# Fitting a nanobody to a C-terminal sorting domain

The site posed a mixed chemical problem: aromatic and aliphatic side chains that could be shielded from water lay beside lysine and arginine, whose charges are costly to bury unpaired. The target was a secretion system C-terminal sorting domain-containing protein from Bacteroidota, and the binder a 122-residue nanobody. All structures and changes in binding were computed, not measured.

Target sequence: MNLNKAIFLVALLTVAHFSYGQFREEGFGHNSPDLIKQVQVYPNPAIEFLSLKFETPQARKVRLTVYNILGNTLEVETEIVDEHEIKLKVKELATGYYFVSVRDEQAGLRGTYKFLKR

Starting nanobody: EVQLVESGGGLVQPGRSLTLSCAASGFTSDIYVMGWYRQAPGKQRELVAAIDDGNTEYADSVKGRFTISRDNAKNSIYLQMNSLRPEDTALYYCALSVFRPSSDEDEAYIYWGQGTQVTVSS

Co-folded model of the target and the binder:
């Protein structure tokens, strides 16, 4: 019935900072698994920081996008800790659930994660 | 097509309880959050409670009185509302927030139920 305005707003507000995640494979298959392997996302719940730790040296190659559960894209400051780790500075986010999209466009890899900010 | 089927609203006296239910169907994403929102006249819609994989979150105004739960087999969530107060009067919406990766651009979507009215009045 209503594909709602949140979808429209997300598409328009991809003024456009990126960000990340990892899915498990489930036999669900668009173009085989295009997932960033073995990403650790912690802590969950998060208070001041959310760390993403990559098994491969992808930290400078990925783009991160944070969404609230209403579908709005949010700008969140990041810090690259080293080749394997990015921290999102989530202290100023309101308490609630968020999605984090991670994309390595050159490798064609992506991942998505949920976290609870407290 | 995504469907959210809500039930459980009504008119009750202060101090009484209600249980809201919502069943979601027609989506295939493994990355989603379900929750309850409410909107009182003249106010913005606000989160009441949300749940995923064992984590829950509540608005401060309902902590200790409301409990969200989920039945994963039925893709259903419930809101037990105890010790209801007149300020809990609102239209309560079930919401399903879904993340869908795509080859062009990732998208986040929210789907809303029709809403069920809860009125707490003498």
């Amino acid at each position: 019935m209503n594909l709602n305005k949140a979808i429209f707003l997300v598409a328009l507000l991809t003024v456009a900072h990126f960000s990340y995640g990892q899915f498990r494979e489930e036999g669900f298959g668009h173009n085989s698994p295009d997932l960033i392997k073995q990403v650790q996302v912690y802590p969950n719940p998060a208070i001041e920081f959310l760390s993403l730790k990559f098994e491969t040296p992808q930290a400078r190659k990925v783009r991160l996008t944070v969404y609230n559960i209403l579908g709005n894209t949010l700008e969140v400051e990041t810090e690259i800790v080293d080749e394997h780790e990015i921290k999102l500075k989530v202290k100023e986010l309101a308490t609630g659930y968020y999605f984090v999209s991670v994309r390595d466009e050159q490798a064609g890899l992506r991942g998505t994660y949920k976290f609870l900010k407290r | 097509e995504v469907q959210l089927v809500e039930s459980g609203g009504g008119l009750v006296q202060p101090g009484r309880s209600l249980t809201l239910s919502c069943a979601a169907s027609g989506f295939t994403s493994d990355i989603y959050v379900m929750g309850w929102y409410r909107q009182a006249p003249g106010k913005q819609r606000e989160l009441v409670a949300a749940i995923d994989d064992g984590n829950t979150e509540y608005a401060d105004s309902v902590k200790g009185r409301f409990t969200i739960s989920r039945d994963n087999a039925k893709n259903s969530i419930y809101l037990q509302m105890n010790s209801l107060r007149p300020e809990d009067t609102a239209l309560y919406y079930c919401a399903l927030s879904v993340f869908r990766p795509s080859s062009d651009e990732d998208e986040a979507y929210i789907y809303w139920g029709q809403g069920t009215q809860v009125t707490v009045s003498s």

Numbering runs sequentially along each chain, not by an antibody scheme, and residues belong to the binder unless marked as the target's. A script chose the replacements. Each mutant was built on and compared with the reference, the best design so far, initially the starting nanobody.

## Thr28Ile

Thr28, in CDR1, had no stable contact with the target. In the Thr28Ile mutant, predicted recognition was intact. The pose shifted, but isoleucine found no lasting partner either, and the replacement was not kept.

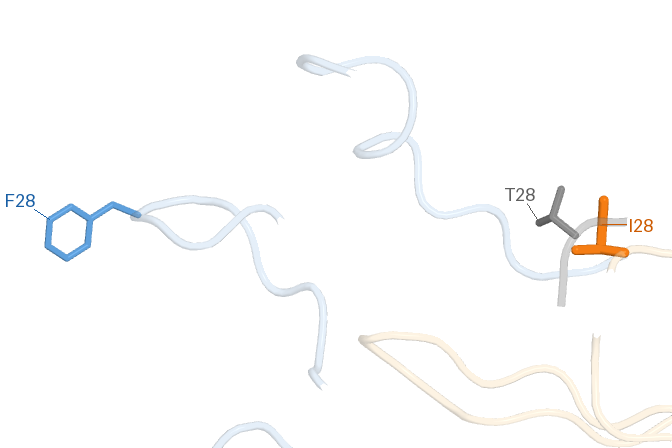
Thr28Ile with target Phe28, showing the old side chain in gray, the new in orange and the target in blue. These views use one predicted model apiece and draw its polar contacts as dashes; the text counts only contacts that most of the models share.

## Val33Gln + Asn55Ala + Phe99Gln

Val33 (CDR1) rested on target Tyr97 and Phe99, and Asn55 (CDR2) met target Tyr97 and Leu116. The binder's own Phe99 (CDR3) lay against target Tyr67, Phe99, Ser101 and Thr112. For the complex, this was computed to be a strongly affinity-reducing change. No reliable pose emerged. Putting polar amides into hydrophobic contacts was a plausible cause, though no replacement was isolated.

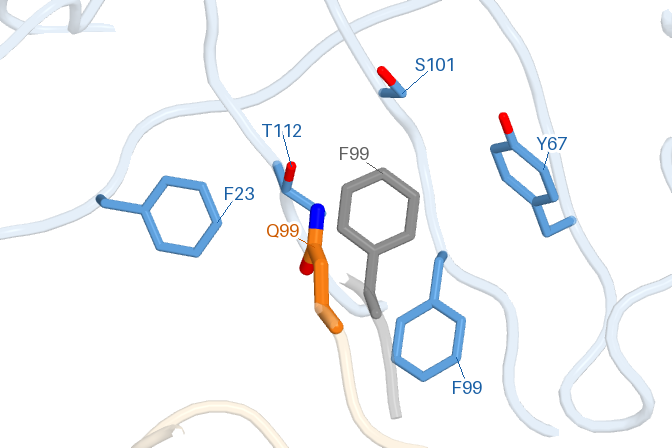
Phe99Gln, overlaid on the reference pose, with target Tyr67, Phe99, Ser101 and Thr112.

## Asp52Pro + Ser97Asn + Glu105Asp

Asp52 (CDR2) hydrogen-bonded to target Tyr97 and formed a salt bridge with target Lys114. In CDR3, Ser97 hydrogen-bonded to the backbone of target Ile69, and Glu105 grazed target Arg103. The predicted outcome for engagement was a large loss. The complex could not be placed with confidence, perhaps because the polar contacts at 52 and 97 were disturbed.

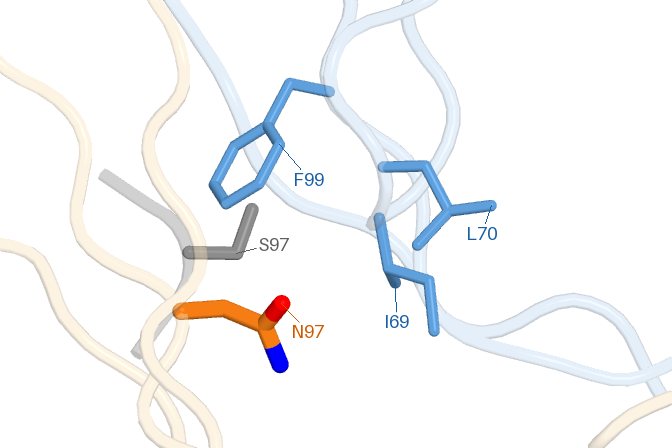
Ser97Asn with target Ile69, Leu70 and Phe99.

## Ile31Met + Ser97Arg + Tyr111Asp

Ile31 (CDR1) leaned on target Phe99, Thr112 and Lys114, Ser97 sat against target Ile69 and Phe99, and Tyr111 (CDR3) had no regular partner. On this prediction, the replacements would make binding much weaker. The pose was unresolved. Arginine may have been too large and charged for the space serine occupied.

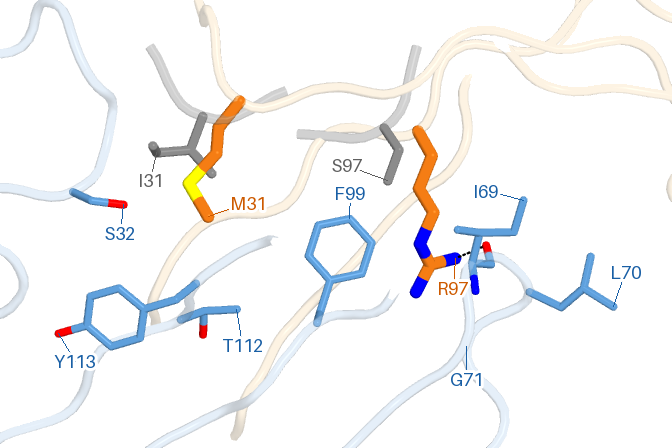
Ser97Arg and Ile31Met with target Ile69, Leu70, Phe99 and Thr112.

## Tyr32Leu + Ser97Met + Tyr111Thr

Tyr32 (CDR1) made a backbone hydrogen bond to target Lys114, Ser97 bonded to target Ile69, and Tyr111 lacked lasting contacts. For this mutant, expected binding was far weaker than the reference's. No dependable pose was found. All three larger residues at 97 had accompanied large losses, suggesting a cramped position, though other replacements were always present.

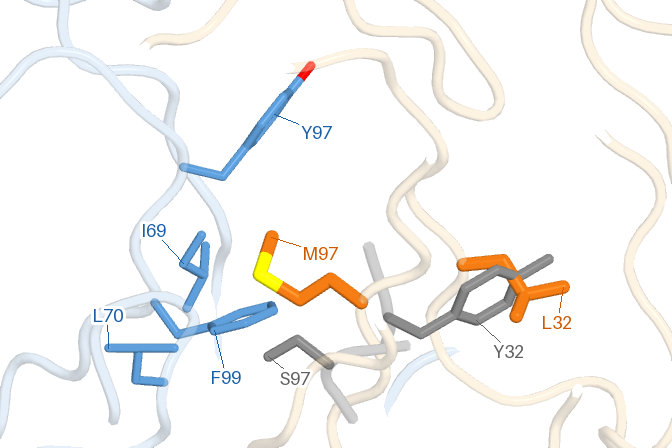
Ser97Met and Tyr32Leu with target Ile69, Leu70, Tyr97 and Phe99.

## Asp52Trp + Ser102Lys

Asp52 paired with target Lys114, while Ser102 (CDR3) made backbone hydrogen bonds to target Arg103 and Arg110. The computed verdict was sharply reduced binding. Without a trustworthy pose, electrostatics offered only a guess: an acid had been removed beside a target lysine, and a positive charge added near target arginines.

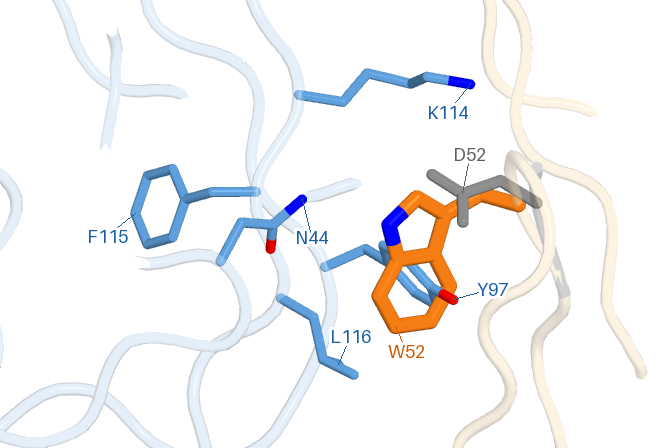
Asp52Trp, overlaid on the reference pose, with target Tyr97, Lys114 and Leu116.

## Thr56Asp + Ile110Phe

Thr56 (CDR2) made a backbone hydrogen bond to target Arg118, and Ile110 (CDR3) touched target Leu70. In this mutant, modelled recognition was about the same. In a shifted pose, Asp56 kept the bond and Phe110 also reached target Ile69. Ser103 gained a backbone bond to target Arg103, but Asn55 stopped packing against target Tyr97. These may have cancelled, and the reference stood.

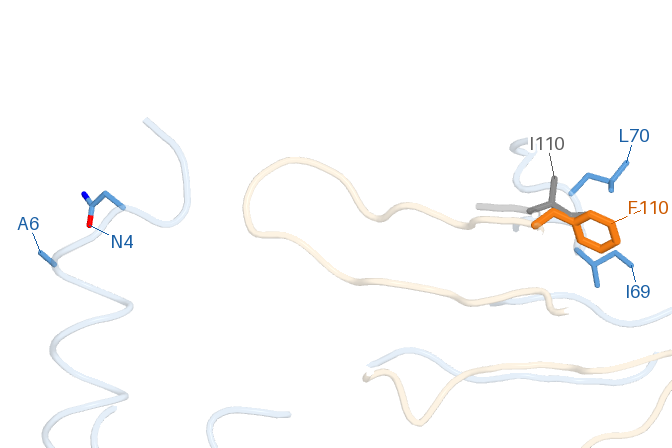
Ile110Phe with target Ile69 and Leu70.

## Glu105His

Glu105 only brushed target Arg103. For the modelled complex, Glu105His was an affinity-neutral change. Histidine stayed equally peripheral, which probably explained the tolerance despite some repacking elsewhere. It was not kept.

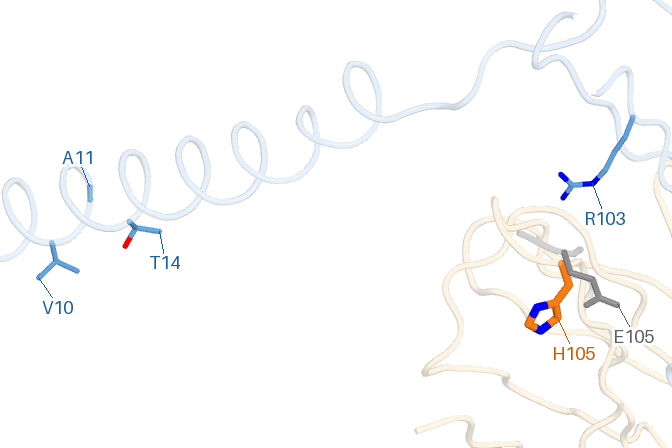
Glu105His with target Val10, Ala11, Thr14 and Arg103.

## Ile31Val + Tyr109Lys

Ile31 contacted target Phe99, Thr112 and Lys114, whereas Tyr109 (CDR3) had no consistent partner. The predicted outcome for engagement was an improvement, and this mutant became the reference. The smaller valine kept the same neighbours, Lys109 skimmed target Gly71, and Asn55 lost packing against target Tyr97 and Leu116. These contacts did not explain the gain.

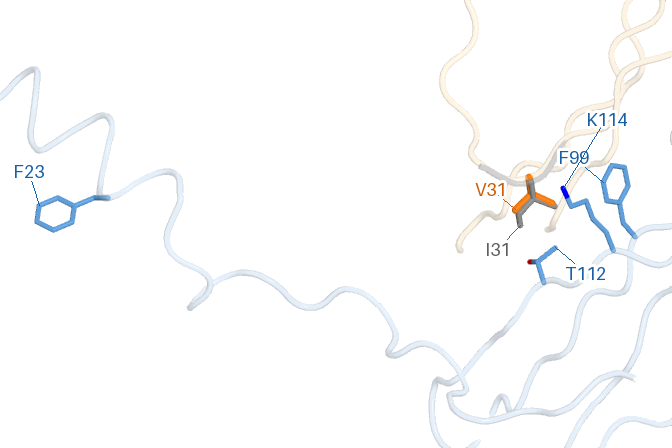
Ile31Val with target Phe99, Thr112 and Lys114.

## Val31Trp + Glu57Gly + Ser102Gly

Val31 lay against target Phe99, Thr112 and Lys114. Glu57 (CDR2) touched target Thr95 and Leu116 and paired with target Arg118, while Ser102 bonded to target Arg103 and Arg110. On this prediction, the replacements would make binding weaker. Trp31 retained only target Thr112, and Gly57 lost the salt bridge and most packing. Gly102 kept both backbone bonds, so the other two replacements seemed likelier causes.

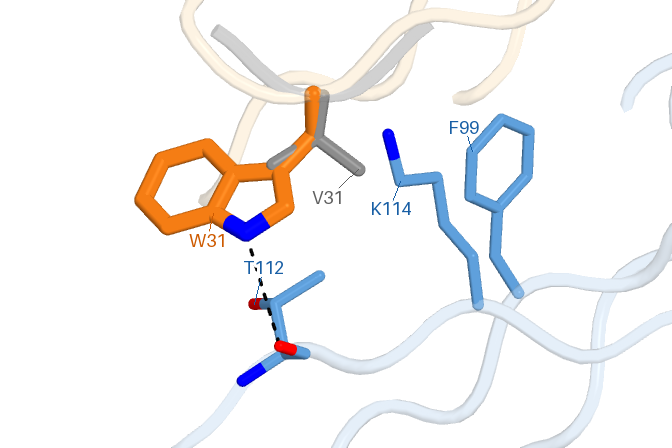
Val31Trp with target Phe99, Thr112 and Lys114.

## Ala108Val

Ala108, in CDR3, sat on target Tyr67 and Phe99. For Ala108Val, expected binding was stronger than the reference's, and the replacement was carried forward. Valine kept both aromatic partners and added target Ile69 and Gly71. Its branched side chain probably filled hydrophobic space that alanine had left open.

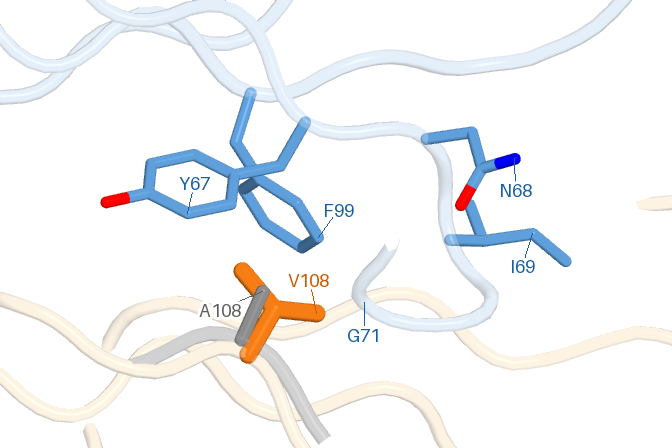
Ala108Val with target Tyr67, Ile69, Gly71 and Phe99.

## Asp52Ile + Thr56Val + Val108Ser

Asp52 paired with target Lys114, Thr56 bonded to target Arg118, and Val108 covered the patch around target Tyr67. The predicted verdict was greatly reduced binding. No convincing pose resulted. Loss of the charge at 52, of nonpolar bulk at 108, or of both could have been responsible.

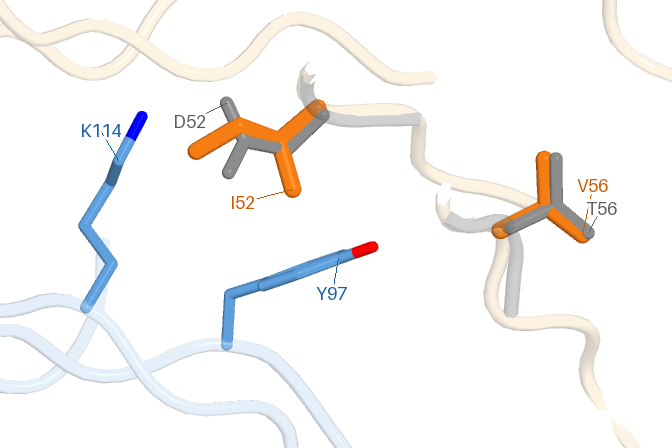
Asp52Ile and Thr56Val, overlaid on the reference pose, with target Tyr97 and Lys114.

## Tyr32Leu + Glu57Tyr + Ser102Trp

Backbone bonds linked Tyr32 to target Lys114 and Ser102 to target Arg103 and Arg110, while Glu57 paired with target Arg118. In this mutant, predicted recognition was far poorer. The pose moved, although Leu32 kept its bond. Tyr57 spread onto target Gly96 and Tyr97, but target Arg118 lost both its salt bridge and its bond to binder Thr56. Trp102 also released target Arg110. Extra packing apparently could not replace these polar contacts.

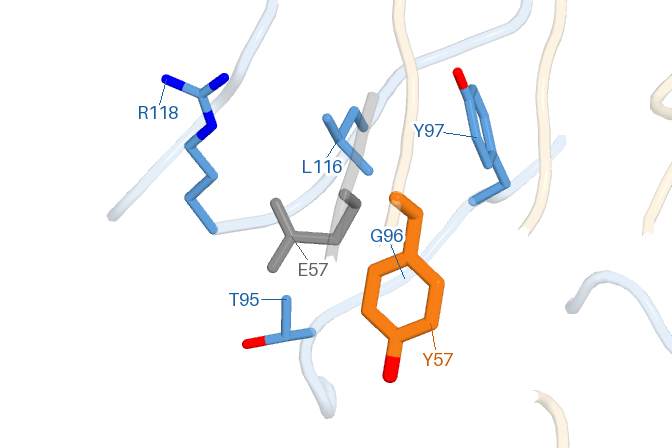
Glu57Tyr with target Thr95, Gly96, Tyr97, Leu116 and Arg118.

## Val33Tyr + Asp52Tyr

Val33 and Asp52 both touched target Tyr97, with the acid also pairing with target Lys114. For the complex, this was predicted to be a severely affinity-reducing change. Tyr33 made broader contacts, including hydrogen bonds to the backbone of target Tyr98 and Phe115, but the salt bridge at 52 vanished and the pose shifted. Two large rings may have forced a poorer overall fit.

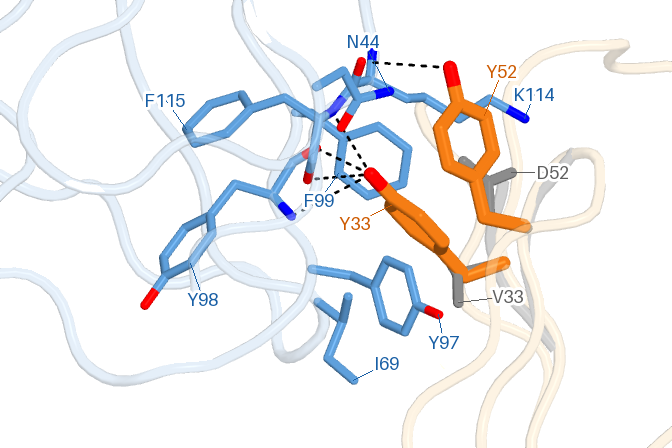
Val33Tyr and Asp52Tyr, with the reference binder overlaid on the new pose, near target Tyr97, Tyr98, Phe99, Lys114 and Phe115.

## Gly54Arg + Ser102Thr + Ile110Met

Gly54 (CDR2) had no stable contact, Ser102 bonded to target Arg103 and Arg110, and Ile110 met target Ile69 and Leu70. The computed outcome for engagement was an improvement, making this the reference. Arg54 grazed target Asn44, Thr102 kept both bonds, and Met110 touched only target Leu70.

Elsewhere, Asp52 gained a hydrogen bond to target Tyr97, Asn55 one to target Asn44, and Asp53 a salt bridge to target Lys114, while Tyr32 lost its backbone bond. Better seating of CDR2 may have helped, but no single replacement could be credited.

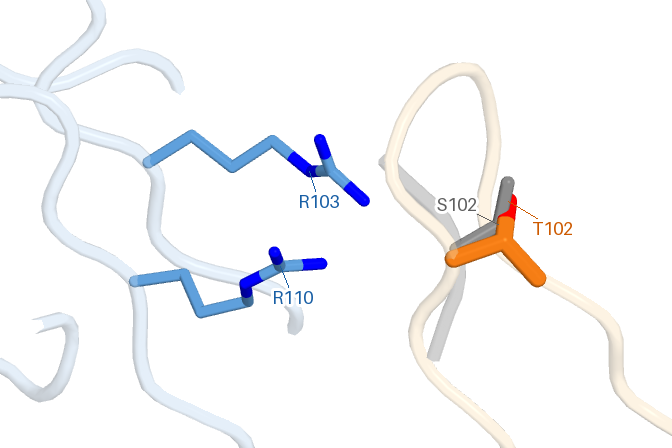
Ser102Thr with target Arg103 and Arg110.

## Pro101Ile

Pro101, in CDR3, lightly touched target Arg110 and Thr112. On this prediction, Pro101Ile would make binding essentially no different. Isoleucine settled against target Pro33 and Arg110, contacts that apparently added little, and it was not retained.

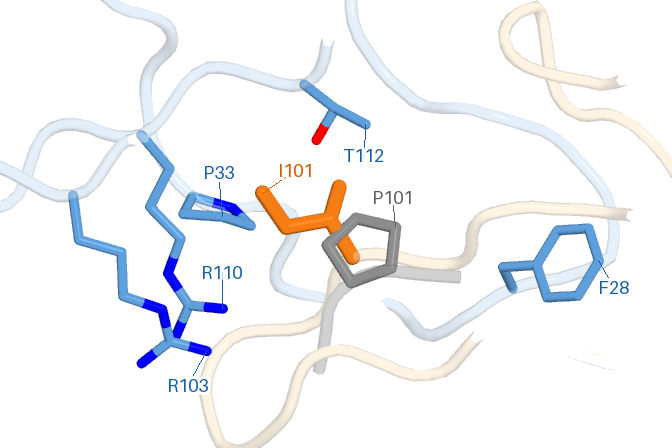
Pro101Ile with target Pro33, Arg103, Arg110 and Thr112.

## Thr102Val + Glu105Asp

Thr102 made backbone bonds to target Arg103 and Arg110, and Glu105 skirted the former. For this mutant, expected binding was on par with that of the reference, which stayed in place. Val102 kept both bonds, suggesting that the hydroxyl was dispensable. Asp105 and Ser103 gained backbone bonds to target Arg103 without evident benefit.

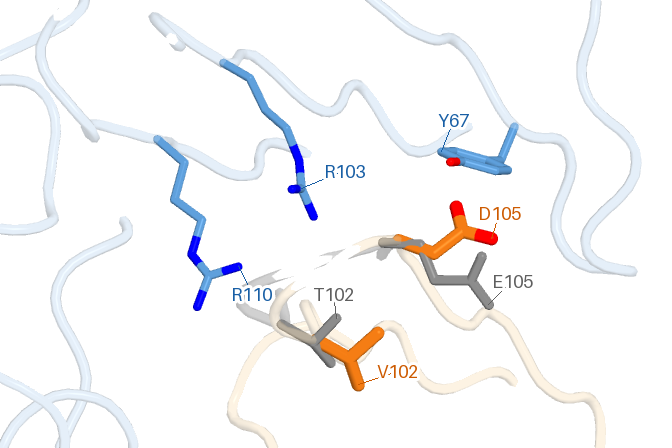
Thr102Val and Glu105Asp with target Tyr67, Arg103 and Arg110.

## Glu105Lys

Glu105 still made only glancing contact with target Arg103. The modelled verdict on Glu105Lys was unchanged binding. Lysine was just as marginal, implying that charge mattered little here, and the reference was retained.

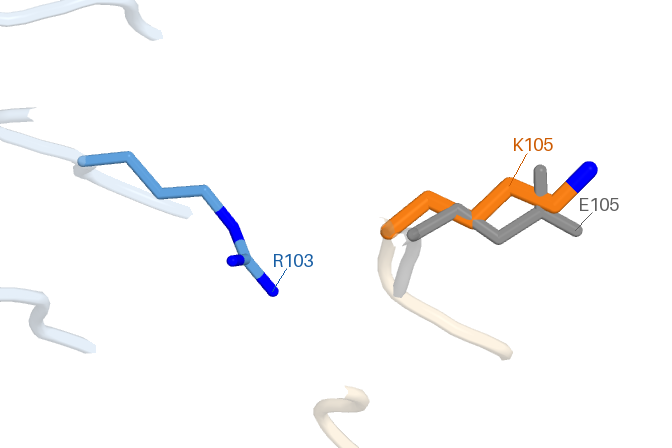
Glu105Lys with target Arg103.

## Asn55Asp + Pro101Ser + Glu105Arg

Asn55 hydrogen-bonded to target Asn44 and Tyr97 and lay against target Pro45 and Leu116. Pro101 brushed target Arg110 and Thr112, and Glu105 grazed target Arg103. In this mutant, predicted recognition was better, and all three replacements were kept.

Asp55 lost only the bond to target Asn44. Ser101 hydrogen-bonded to target Arg103 and took over Thr102's backbone bond to target Arg110. Ser103 and Arg105 gained backbone bonds to target Arg103, and binder Phe99 reached target Val100. Similar bonds at 103 and 105 had brought no gain earlier, so Ser101 was a plausible contributor, though never tested alone.

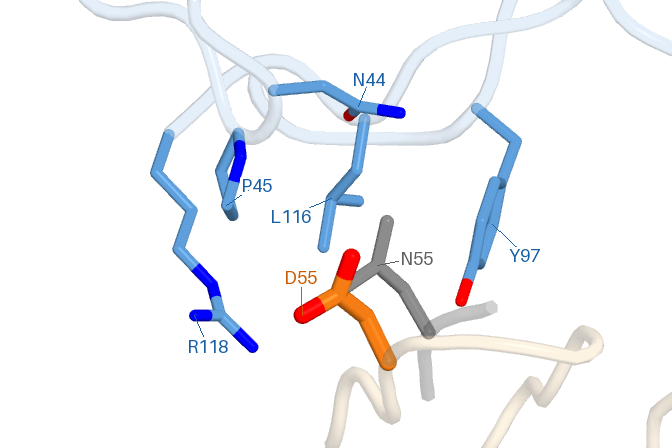
Asn55Asp with target Asn44, Pro45, Tyr97 and Leu116.

## The final design and what the target favors

The best design carried Ile31Val + Gly54Arg + Asn55Asp + Pro101Ser + Ser102Thr + Glu105Arg + Ala108Val + Tyr109Lys + Ile110Met. Its interface was confidently modelled, and its predicted binding was far better than the starting nanobody's.

Final sequence: EVQLVESGGGLVQPGRSLTLSCAASGFTSDVYVMGWYRQAPGKQRELVAAIDDRDTEYADSVKGRFTISRDNAKNSIYLQMNSLRPEDTALYYCALSVFRSTSDRDEVKMYWGQGTQVTVSS

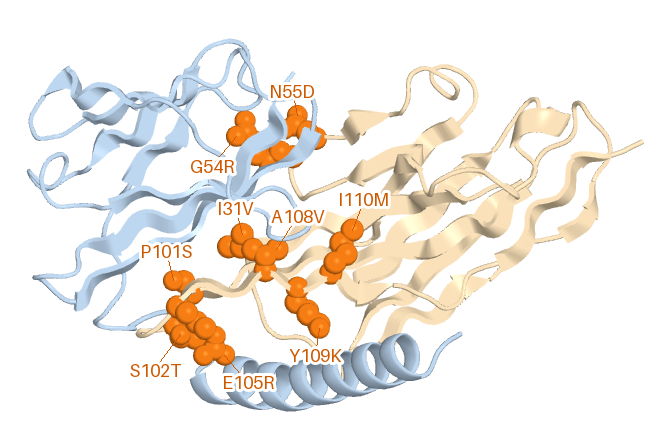
The whole final complex, with the target pale blue, the binder pale orange and side chains differing from the start as orange spheres.

The predictions favored nonpolar cover over target Tyr67, Ile69, Tyr97 and Phe99, supplied by compact valines at binder positions 31, 33 and 108 and by phenylalanine at 99. Ala108Val was the only gain traced to a single replacement. Around this patch, they favored acids facing the target's basic residues: Asp52 and Asp53 with target Lys114, Glu57 with target Arg118, and Asp106 with target Arg103, although Asp53 and Asp106 were never varied. Small, hydrogen-bonding serines appeared to suit positions 97 and 101, while 105 accepted either charge.

The predictions argued against enlarging Ser97, removing the acids at 52 or 57, putting large rings at 31 or 33, or making the hydrophobic contacts polar, with the caveat that each warning came from combined replacements. Additional contacts did not by themselves improve predicted binding, and the favored designs combined a close fit with intact salt bridges.